Client: My target is a DUF5615 family PIN-like protein from Haliscomenobacteraceae: MKFIIDAHLPKVVCTYFIELGHEAIHTSDLMLGNKTTDQDITKTADEENAVVISKDSDFYHSFLLFRKPPKLILVKVGNMKLAEVKALFHREAGQLLDLLGNHDLIELHKDQIIAID

My starting design is an antibody Fv: VH: QVQLVQSGAEVKKPGASVKVSCKAFGYTFLKHNIHWVRQAPGQGLEWVGWIDPDLDLTKYAQKFQGRVTMTRDTSISTAYMELSRLRSDDTAVYYCAREEQIGFPYWFDVWGQGTMVTVSS VL: DIQMTQSPSSVSASVGDRVTIACRASQDVSNYLNWYQQRPGKAPQLLIYAASKLQSGVPSRFSGSGSGTDFTLTINSLQPEDFATYYCQQHRNNLWTFGGGTKLEIK

The predicted pose of the binder on its target:
């Protein structure tokens, strides 16, 4: 699978998917850098059949209305320290991958994963 | 002024190790992966692996797995490639190259000058 | 592993000629294909990225086309500085593979 991690999540999140044999990019590493828009991310995800991982509910609304991005992990963790975000993704990446086999919309919370669509 | 400057030529005996350095200038070192590519005399280009200098994450071509180690020192913006248990067919010019990307397409936009490594008895 | 086959392995041409170099992937690589030029004794330099996009500073006589498995580099009206070796390179599925190269010689 291919993953696009939004700039509001730490780049290290890419590592957990790459180590499991997947492709992951962080928007801060792109040529446009901080000028990369949500529309740019959504377009790339749609063209590449990639999963967007983001805290931003604008992607959730776009998914509901247009099915774009084609797959979304919405991260609903509030204000977590970097170490806590790392631990969460380290622990949950395998299960997230399994759920993405049958679901297109997943919510990731501190204490649970909710597969919605 | 984006530039990659590599260490000088090396002559090694079979069974030895070599460590090539690649110092980055004119850009934010942590923002770009560094790839290593080699070219034996009269031959084509061969990808060896890459390092993400921010995450200290590496990936190696299967042919080199177990013999190559890629590291970096972020305080001096320098990437390293170490190749162990050298043999004569490791004789090549070793290049470092900076990765650039737009979404999932990516390419090598800046190359070092190359480092000749000669393995001979 | 994705294998890249370049053809021809060498070509002789004259200044002013049009030359076409082919690159074929063993499986679909989308537009994840780049072209590099290497002059003797020099590091490679990027010409074309994403199959068809010209790198800044590269003359417009260079063009790339194709997607999927079949790709072409075309050089219109060869100049003396164009006599070099050309490599295609794919990067699909986090794997990096170069073609065997095409040496372009003056004749």
């Amino acid at each position: 699978m291919k993953f696009i991690i939004d700039a509001h999540l730490p780049k290290v999140v890419c590592t957990y998917f790459i180590e499991l044999g997947h492709e992951a990019i962080h928007t801060s590493d792109l040529m446009l850098g901080n000028k990369t828009t949500d529309q740019d991310i959504t377009k790339t995800a749609d063209e590449e059949n990639a999963v967007v991982i983001s805290k931003d509910s604008d992607f959730y609304h776009s998914f509901l209305l247009f099915r774009k991005p084609p797959k979304l992990i919405l991260v609903k963790v509030g204000n977590m320290k970097l170490a806590e975000v790392k631990a969460l993704f380290h622990r949950e990446a395998g299960q997230l991958l399994d759920l993405l086999g049958n679901h297109d919309l997943i919510e990731l919370h501190k204490d649970q994963i909710i597969a919605i669509d | 002024q984006v530039q990659l400057v590599q260490s000088g030529a090396e002559v090694k005996k079979p069974g030895a190790s070599v460590k090539v350095s690649c110092k980055a200038f004119g850009y934010t070192f942590l923002k770009h992966n560094i790839h290593w590519v080699r070219q034996a005399p009269g031959q084509g280009l061969e990808w060896v692996g890459w390092i993400d200098p921010d995450l200290d994450l590496t990936k190696y071509a299967q042919k080199f797995q177990g013999r190559v180690t890629m590291t970096r020192d972020t305080s001096i913006s320098t990437a390293y490639m170490e190749l162990s248990r050298l043999r004569s067919d490791d004789t090549a010019v070793y290049y470092c190259a900076r990765e650039e990307q737009i979404g999932f397409p990516y390419w090598f936009d800046v190359w070092g000058q190359g480092t000749m490594v000669t393995v001979s008895s | 592993d994705i294998q890249m086959t370049q053809s021809p392995s060498s070509v002789s041409a004259s200044v002013g000629d049009r030359v076409t170099i082919a690159c074929r992937a063993s499986q679909d690589v989308s537009n994840y294909l780049n072209w590099y030029q290497q002059r003797p004794g020099k590091a490679p330099q990027l010409l074309i990225y994403a199959a068809s996009k010209l790198q800044s500073g590269v003359p417009s006589r260079f063009s790339g086309s194709g997607s999927g498995t079949d790709f072409t580099l075309t050089i219109n009206s060869l100049q003396p500085e164009d006599f070099a070796t050309y490599y295609c390179q794919q990067h699909r599925n986090n794997l990096w593979t170069f073609g065997g190269g095409t040496k372009l010689e003056i004749k």

How does it sit on the target?

Consultant: It has no reliable predicted placement. The structures and effects on binding discussed here are all computed, from a structure prediction model's view of the interface, and none is measured. Numbering runs sequentially along the heavy chain (HC) and light chain (LC).

Client: What does HC Gly103Tyr, in CDR-H3, do?

Consultant: It scores below the start, which remains the incumbent. Neither design is placed with confidence, so contacts cannot explain the difference.

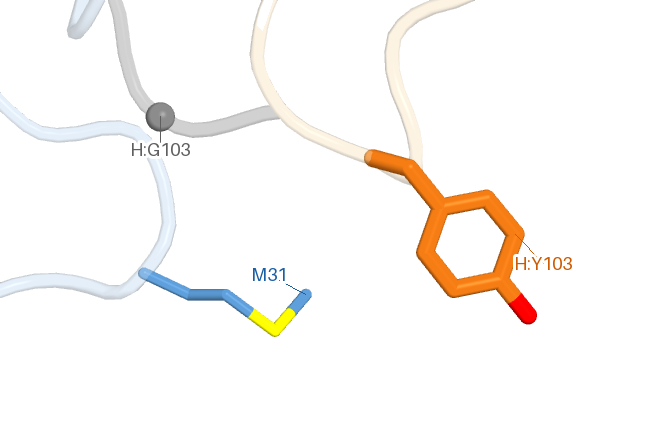
HC Gly103Tyr near target Met31, with the old binder laid onto the new pose, the old side chain gray, the new one orange and target residues blue. These views use one predicted model apiece and draw its polar contacts as dashes; a bond that most other predictions lack is treated as absent in the text.

Client: And HC Gln101Lys, in the same loop?

Consultant: The modelled interaction gets much stronger, making this mutant the incumbent. A definite pose appears, in which HC Lys101 rests against target Asp29 and Leu30 and forms a backbone-to-backbone hydrogen bond with target Met31. A positive charge plausibly suits the neighboring aspartate better than neutral glutamine does.

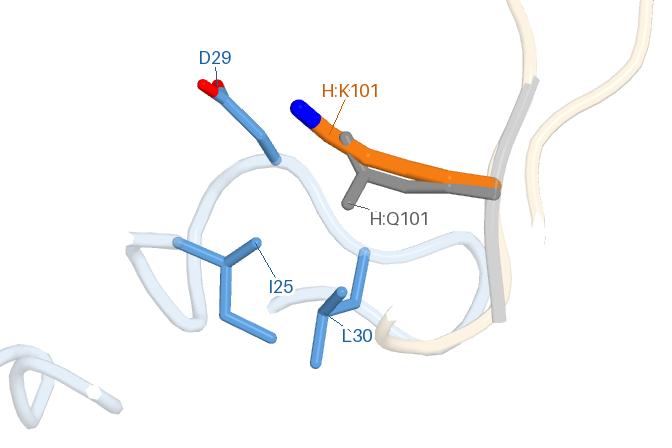
HC Gln101Lys with target Ile25, Asp29 and Leu30.

Client: What about HC Phe104Leu, further along CDR-H3?

Consultant: That mutant is far inferior by the score. HC Phe104 nestles among target Ile4, Ile25 and Ala50, along with Lys2, Thr44 and Glu48. With leucine, the pose becomes uncertain. Leucine is also hydrophobic, so the ring's size and flat shape probably matter.

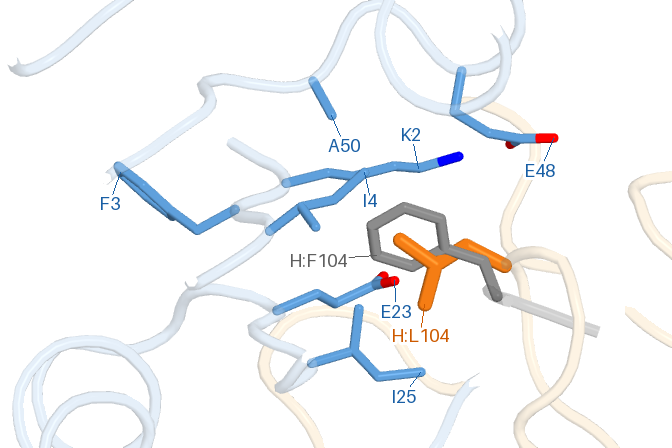
HC Phe104Leu among target Lys2, Ile4, Ile25, Glu48 and Ala50.

Client: How does HC Tyr106Arg, also in CDR-H3, fare?

Consultant: It scores above the incumbent and is carried forward. Tyrosine only grazes target Ile25, and arginine only grazes Ala24 and Ile25, so direct contact explains little. Elsewhere, HC Lys101 gains a salt bridge to target Asp29, while HC Asp52 is no longer near that like charge. HC Trp50 and Leu57 meet target Ile18 and Glu19, respectively, though HC Glu100 and Lys101 lose their packing against target Met31 and Leu30. The benefit may come from this resettling.

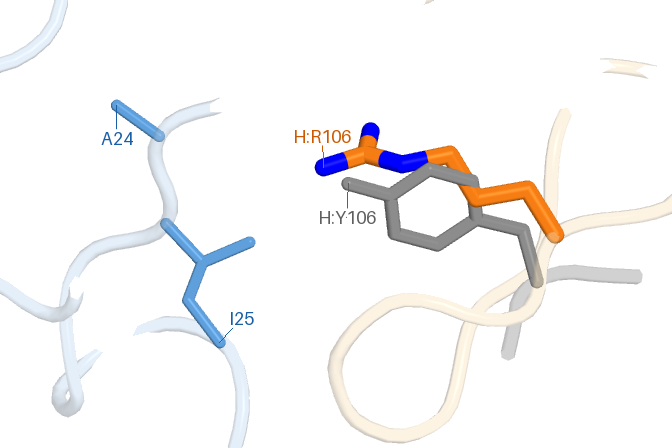
HC Tyr106Arg beside target Ala24 and Ile25.

Client: What happens with LC Asn93Pro, in CDR-L3?

Consultant: The modelled interaction gets weaker, so asparagine stays. It brushes target Glu23, whereas proline makes no consistent contact. LC Asn94 gains a hydrogen bond to the backbone of target His22, but HC Asp52 loses its salt bridge to target Lys11, HC Trp50 leaves target Ile18, and LC Arg92 approaches the similarly charged target Lys2. Proline's rigid backbone may shift how the antibody sits.

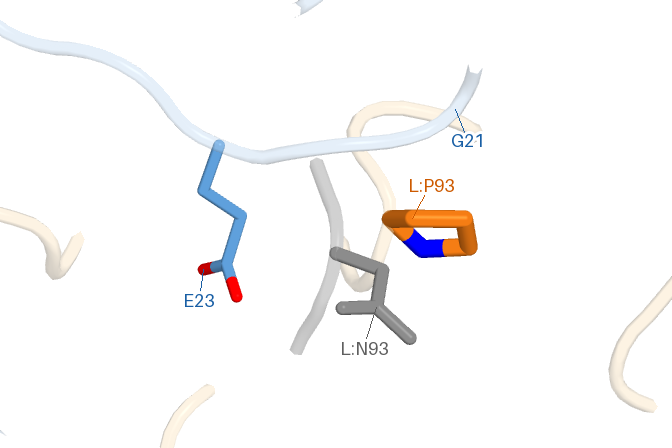
LC Asn93Pro near target Gly21 and Glu23.

Client: And HC Phe104Glu, back in CDR-H3?

Consultant: It scores far below the incumbent. The ring's contacts with target Lys2, Ile4, Glu23, Ile25, Glu48 and Ala50 give way to an unreliable pose. A carboxylate probably suits neither the hydrophobic residues nor the two glutamates. Since leucine also fares badly, losing the ring may be enough to explain it.

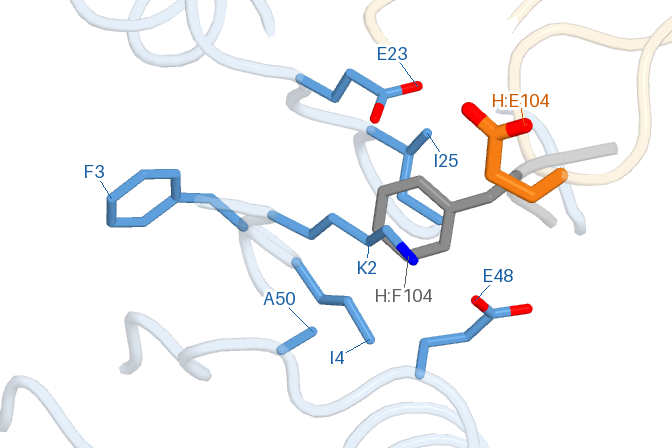
HC Phe104Glu laid onto the earlier design's pose, with target Lys2, Ile4, Glu23, Ile25 and Glu48.

Client: What does HC Gly103Tyr do on the present incumbent?

Consultant: Here it is superior by the score, and the substitution is kept. Glycine just reaches target Ile25 and Leu30. Tyrosine lies against both, as well as Ile4, Asp40 and Thr44, and hydrogen-bonds to Asp40. HC Lys31 also gains a hydrogen bond to the backbone of target Ser28. The same substitution hurts the starting design, which suggests that tyrosine helps only once the loop is suitably positioned.

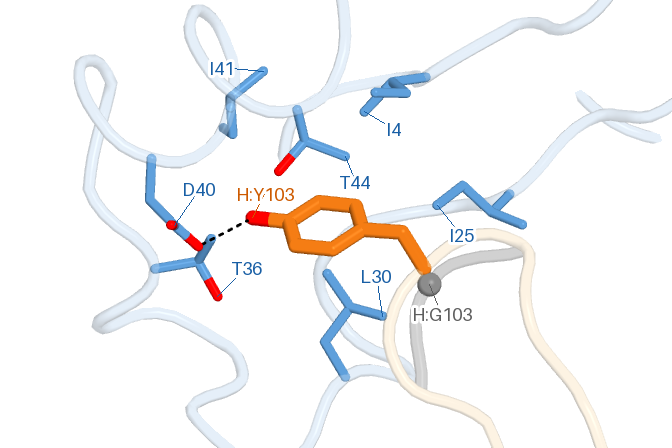
HC Gly103Tyr among target Ile4, Ile25, Leu30, Asp40 and Thr44.

Client: What about HC Arg106Pro?

Consultant: The modelled interaction gets much weaker, and arginine is retained. It lightly touches target Glu23, Ala24 and Ile25, while proline has no stable contact. Although HC Lys101 picks up target Ile25, HC Tyr103 loses its packing against target Ile4 and Asp40, and its hydrogen bond too. Position 106 probably acts through the arrangement of the loop, which proline may distort.

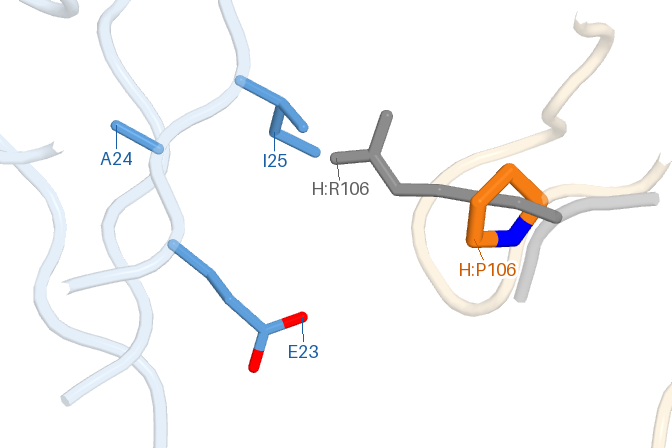
HC Arg106Pro beside target Glu23, Ala24 and Ile25.

Client: How does LC Tyr32Arg, in CDR-L1, compare?

Consultant: By the score it is far inferior. The tyrosine leans on target Lys2 and hydrogen-bonds to both Lys2 and Glu48. Arginine forms salt bridges with target Glu23 and Glu48, but puts positive charge near Lys2, as LC Arg92 now does too. HC Leu57 also loses target Ile18. Repulsion and the missing ring apparently outweigh the new salt bridges.

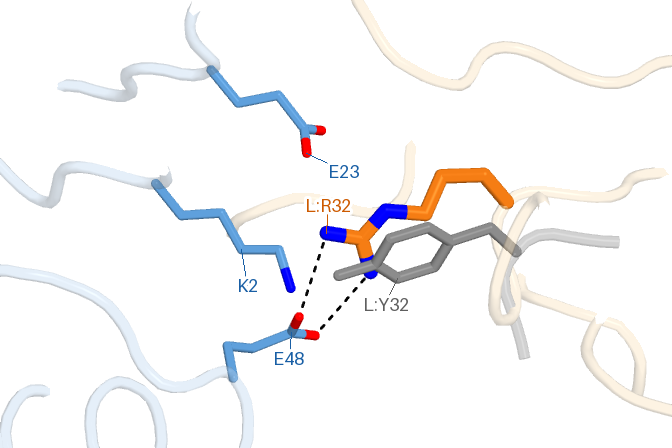
LC Tyr32Arg with target Lys2, Glu23 and Glu48.

Client: And HC Tyr103Leu?

Consultant: This mutant scores far below the incumbent. Leucine keeps contact with target Ile25, Leu30 and Thr44 but loses Ile4 and Asp40, including the hydrogen bond. Like glycine, it seems to lack the reach and polar tip that this pose rewards.

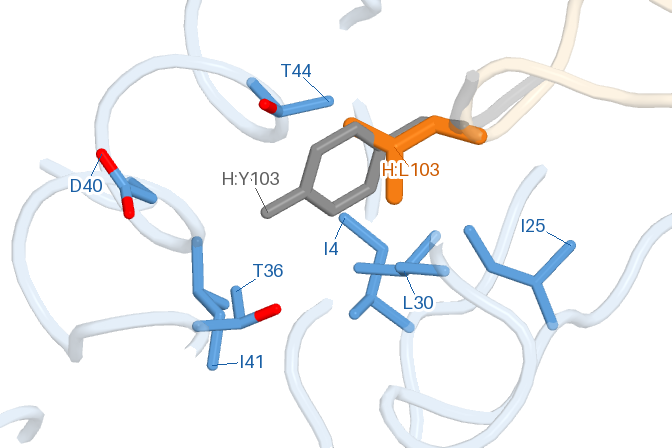
HC Tyr103Leu among target Ile4, Ile25, Leu30, Asp40 and Thr44.

Client: What is the effect of HC Lys59Asn, in CDR-H2?

Consultant: The modelled interaction gets weaker, so lysine remains. It skims target Ile18, and the shorter asparagine makes no lasting contact. So faint a contact offers little explanation.

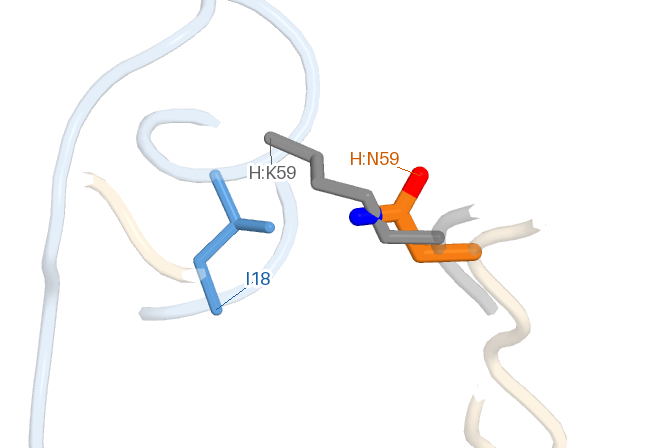
HC Lys59Asn near target Ile18.

Client: How about LC Tyr32Phe?

Consultant: It is inferior by the score. The ring still rests on target Lys2, but the hydrogen bonds to Lys2 and Glu48 disappear, as does the one from HC Lys31 to target Ser28. Taken with the arginine mutant, this suggests the site favors a neutral ring bearing a hydroxyl, which can both donate and accept hydrogen bonds.

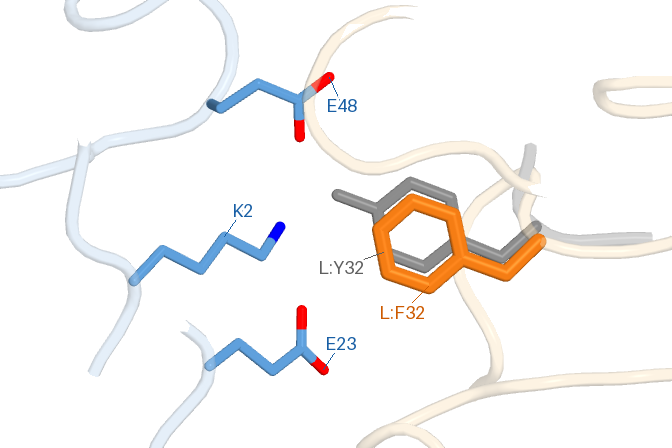
LC Tyr32Phe with target Lys2, Glu23 and Glu48.

Client: And LC Asn93Gly?

Consultant: It scores about level with the incumbent, which stays. In the incumbent, LC Asn93 hydrogen-bonds to target Glu23 through its backbone, whereas glycine makes only glancing contact there. The side chain looks dispensable, so proline's cost more likely reflects its backbone constraints.

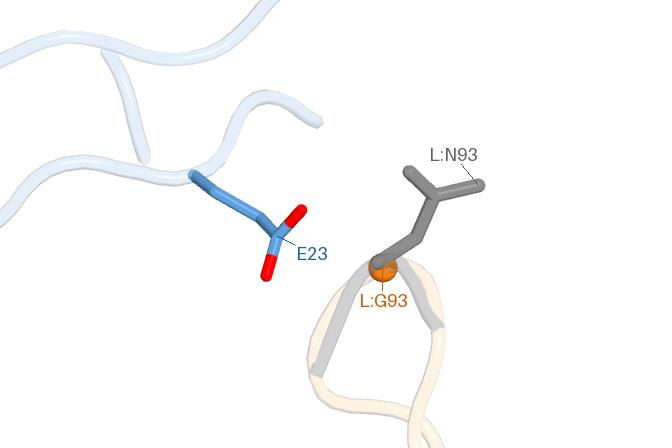
LC Asn93Gly beside target Glu23.

Client: What does HC Leu55Tyr, in CDR-H2, do?

Consultant: It makes the modelled interaction much weaker. Leucine sits against target Lys11 and Val12. Tyrosine keeps both, adds Thr15 and hydrogen-bonds to the Val12 backbone. However, the salt bridge from HC Asp52 to target Lys11 is lost, along with the hydrogen bonds from HC Lys31 to target Ser28 and HC Tyr103 to target Asp40. The bulkier ring may win local contacts by displacing the rest of the antibody.

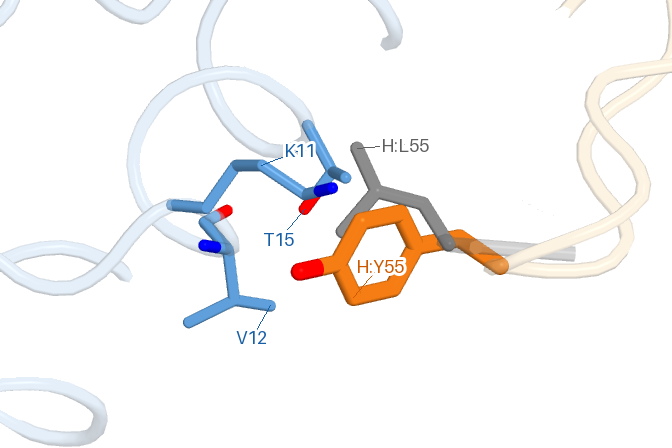
HC Leu55Tyr against target Lys11, Val12 and Thr15.

Client: Which design ranks highest overall?

Consultant: The one carrying HC Gln101Lys, Gly103Tyr and Tyr106Arg, which scores far above the start and has a confidently predicted interface: VH: QVQLVQSGAEVKKPGASVKVSCKAFGYTFLKHNIHWVRQAPGQGLEWVGWIDPDLDLTKYAQKFQGRVTMTRDTSISTAYMELSRLRSDDTAVYYCAREEKIYFPRWFDVWGQGTMVTVSS VL: DIQMTQSPSSVSASVGDRVTIACRASQDVSNYLNWYQQRPGKAPQLLIYAASKLQSGVPSRFSGSGSGTDFTLTINSLQPEDFATYYCQQHRNNLWTFGGGTKLEIK

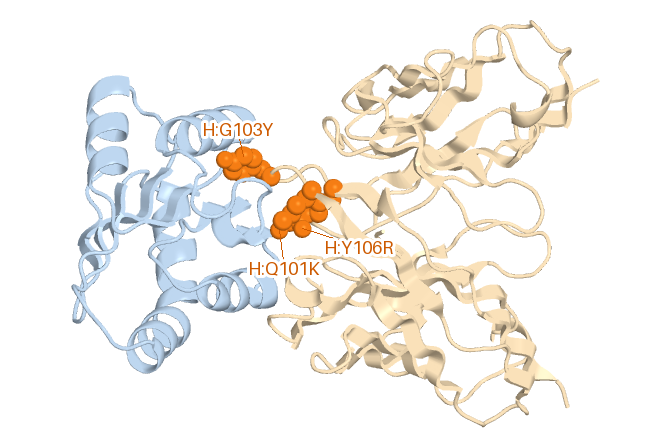
The whole final complex, with the target pale blue, the binder pale orange and the side chains that differ from the start as orange spheres.

Client: So what does this target want from a binder?

Consultant: The predictions favor two aromatic residues over the target's strand residues Ile4 and Ile25: phenylalanine at HC 104, and tyrosine at HC 103, reaching to target Asp40. They also favor lysine at HC 101 beside target Asp29, arginine at HC 106 in an apparently supporting role, and tyrosine at LC 32 bridging target Lys2 and Glu48. In CDR-H2, HC Asp52 and Asp54 pair with target Lys11, while HC Leu55 and Leu57 cover the helical surface from Lys11 to Ile18, though of these four only Leu55 is varied here.

They disfavor leucine at HC 103 or 104, glutamate at HC 104, proline at HC 106 or LC 93, arginine or phenylalanine at LC 32, asparagine at HC 59 and a bulky tyrosine at HC 55. An added salt bridge or hydrogen bond should be weighed against what the rest of the modelled interface loses.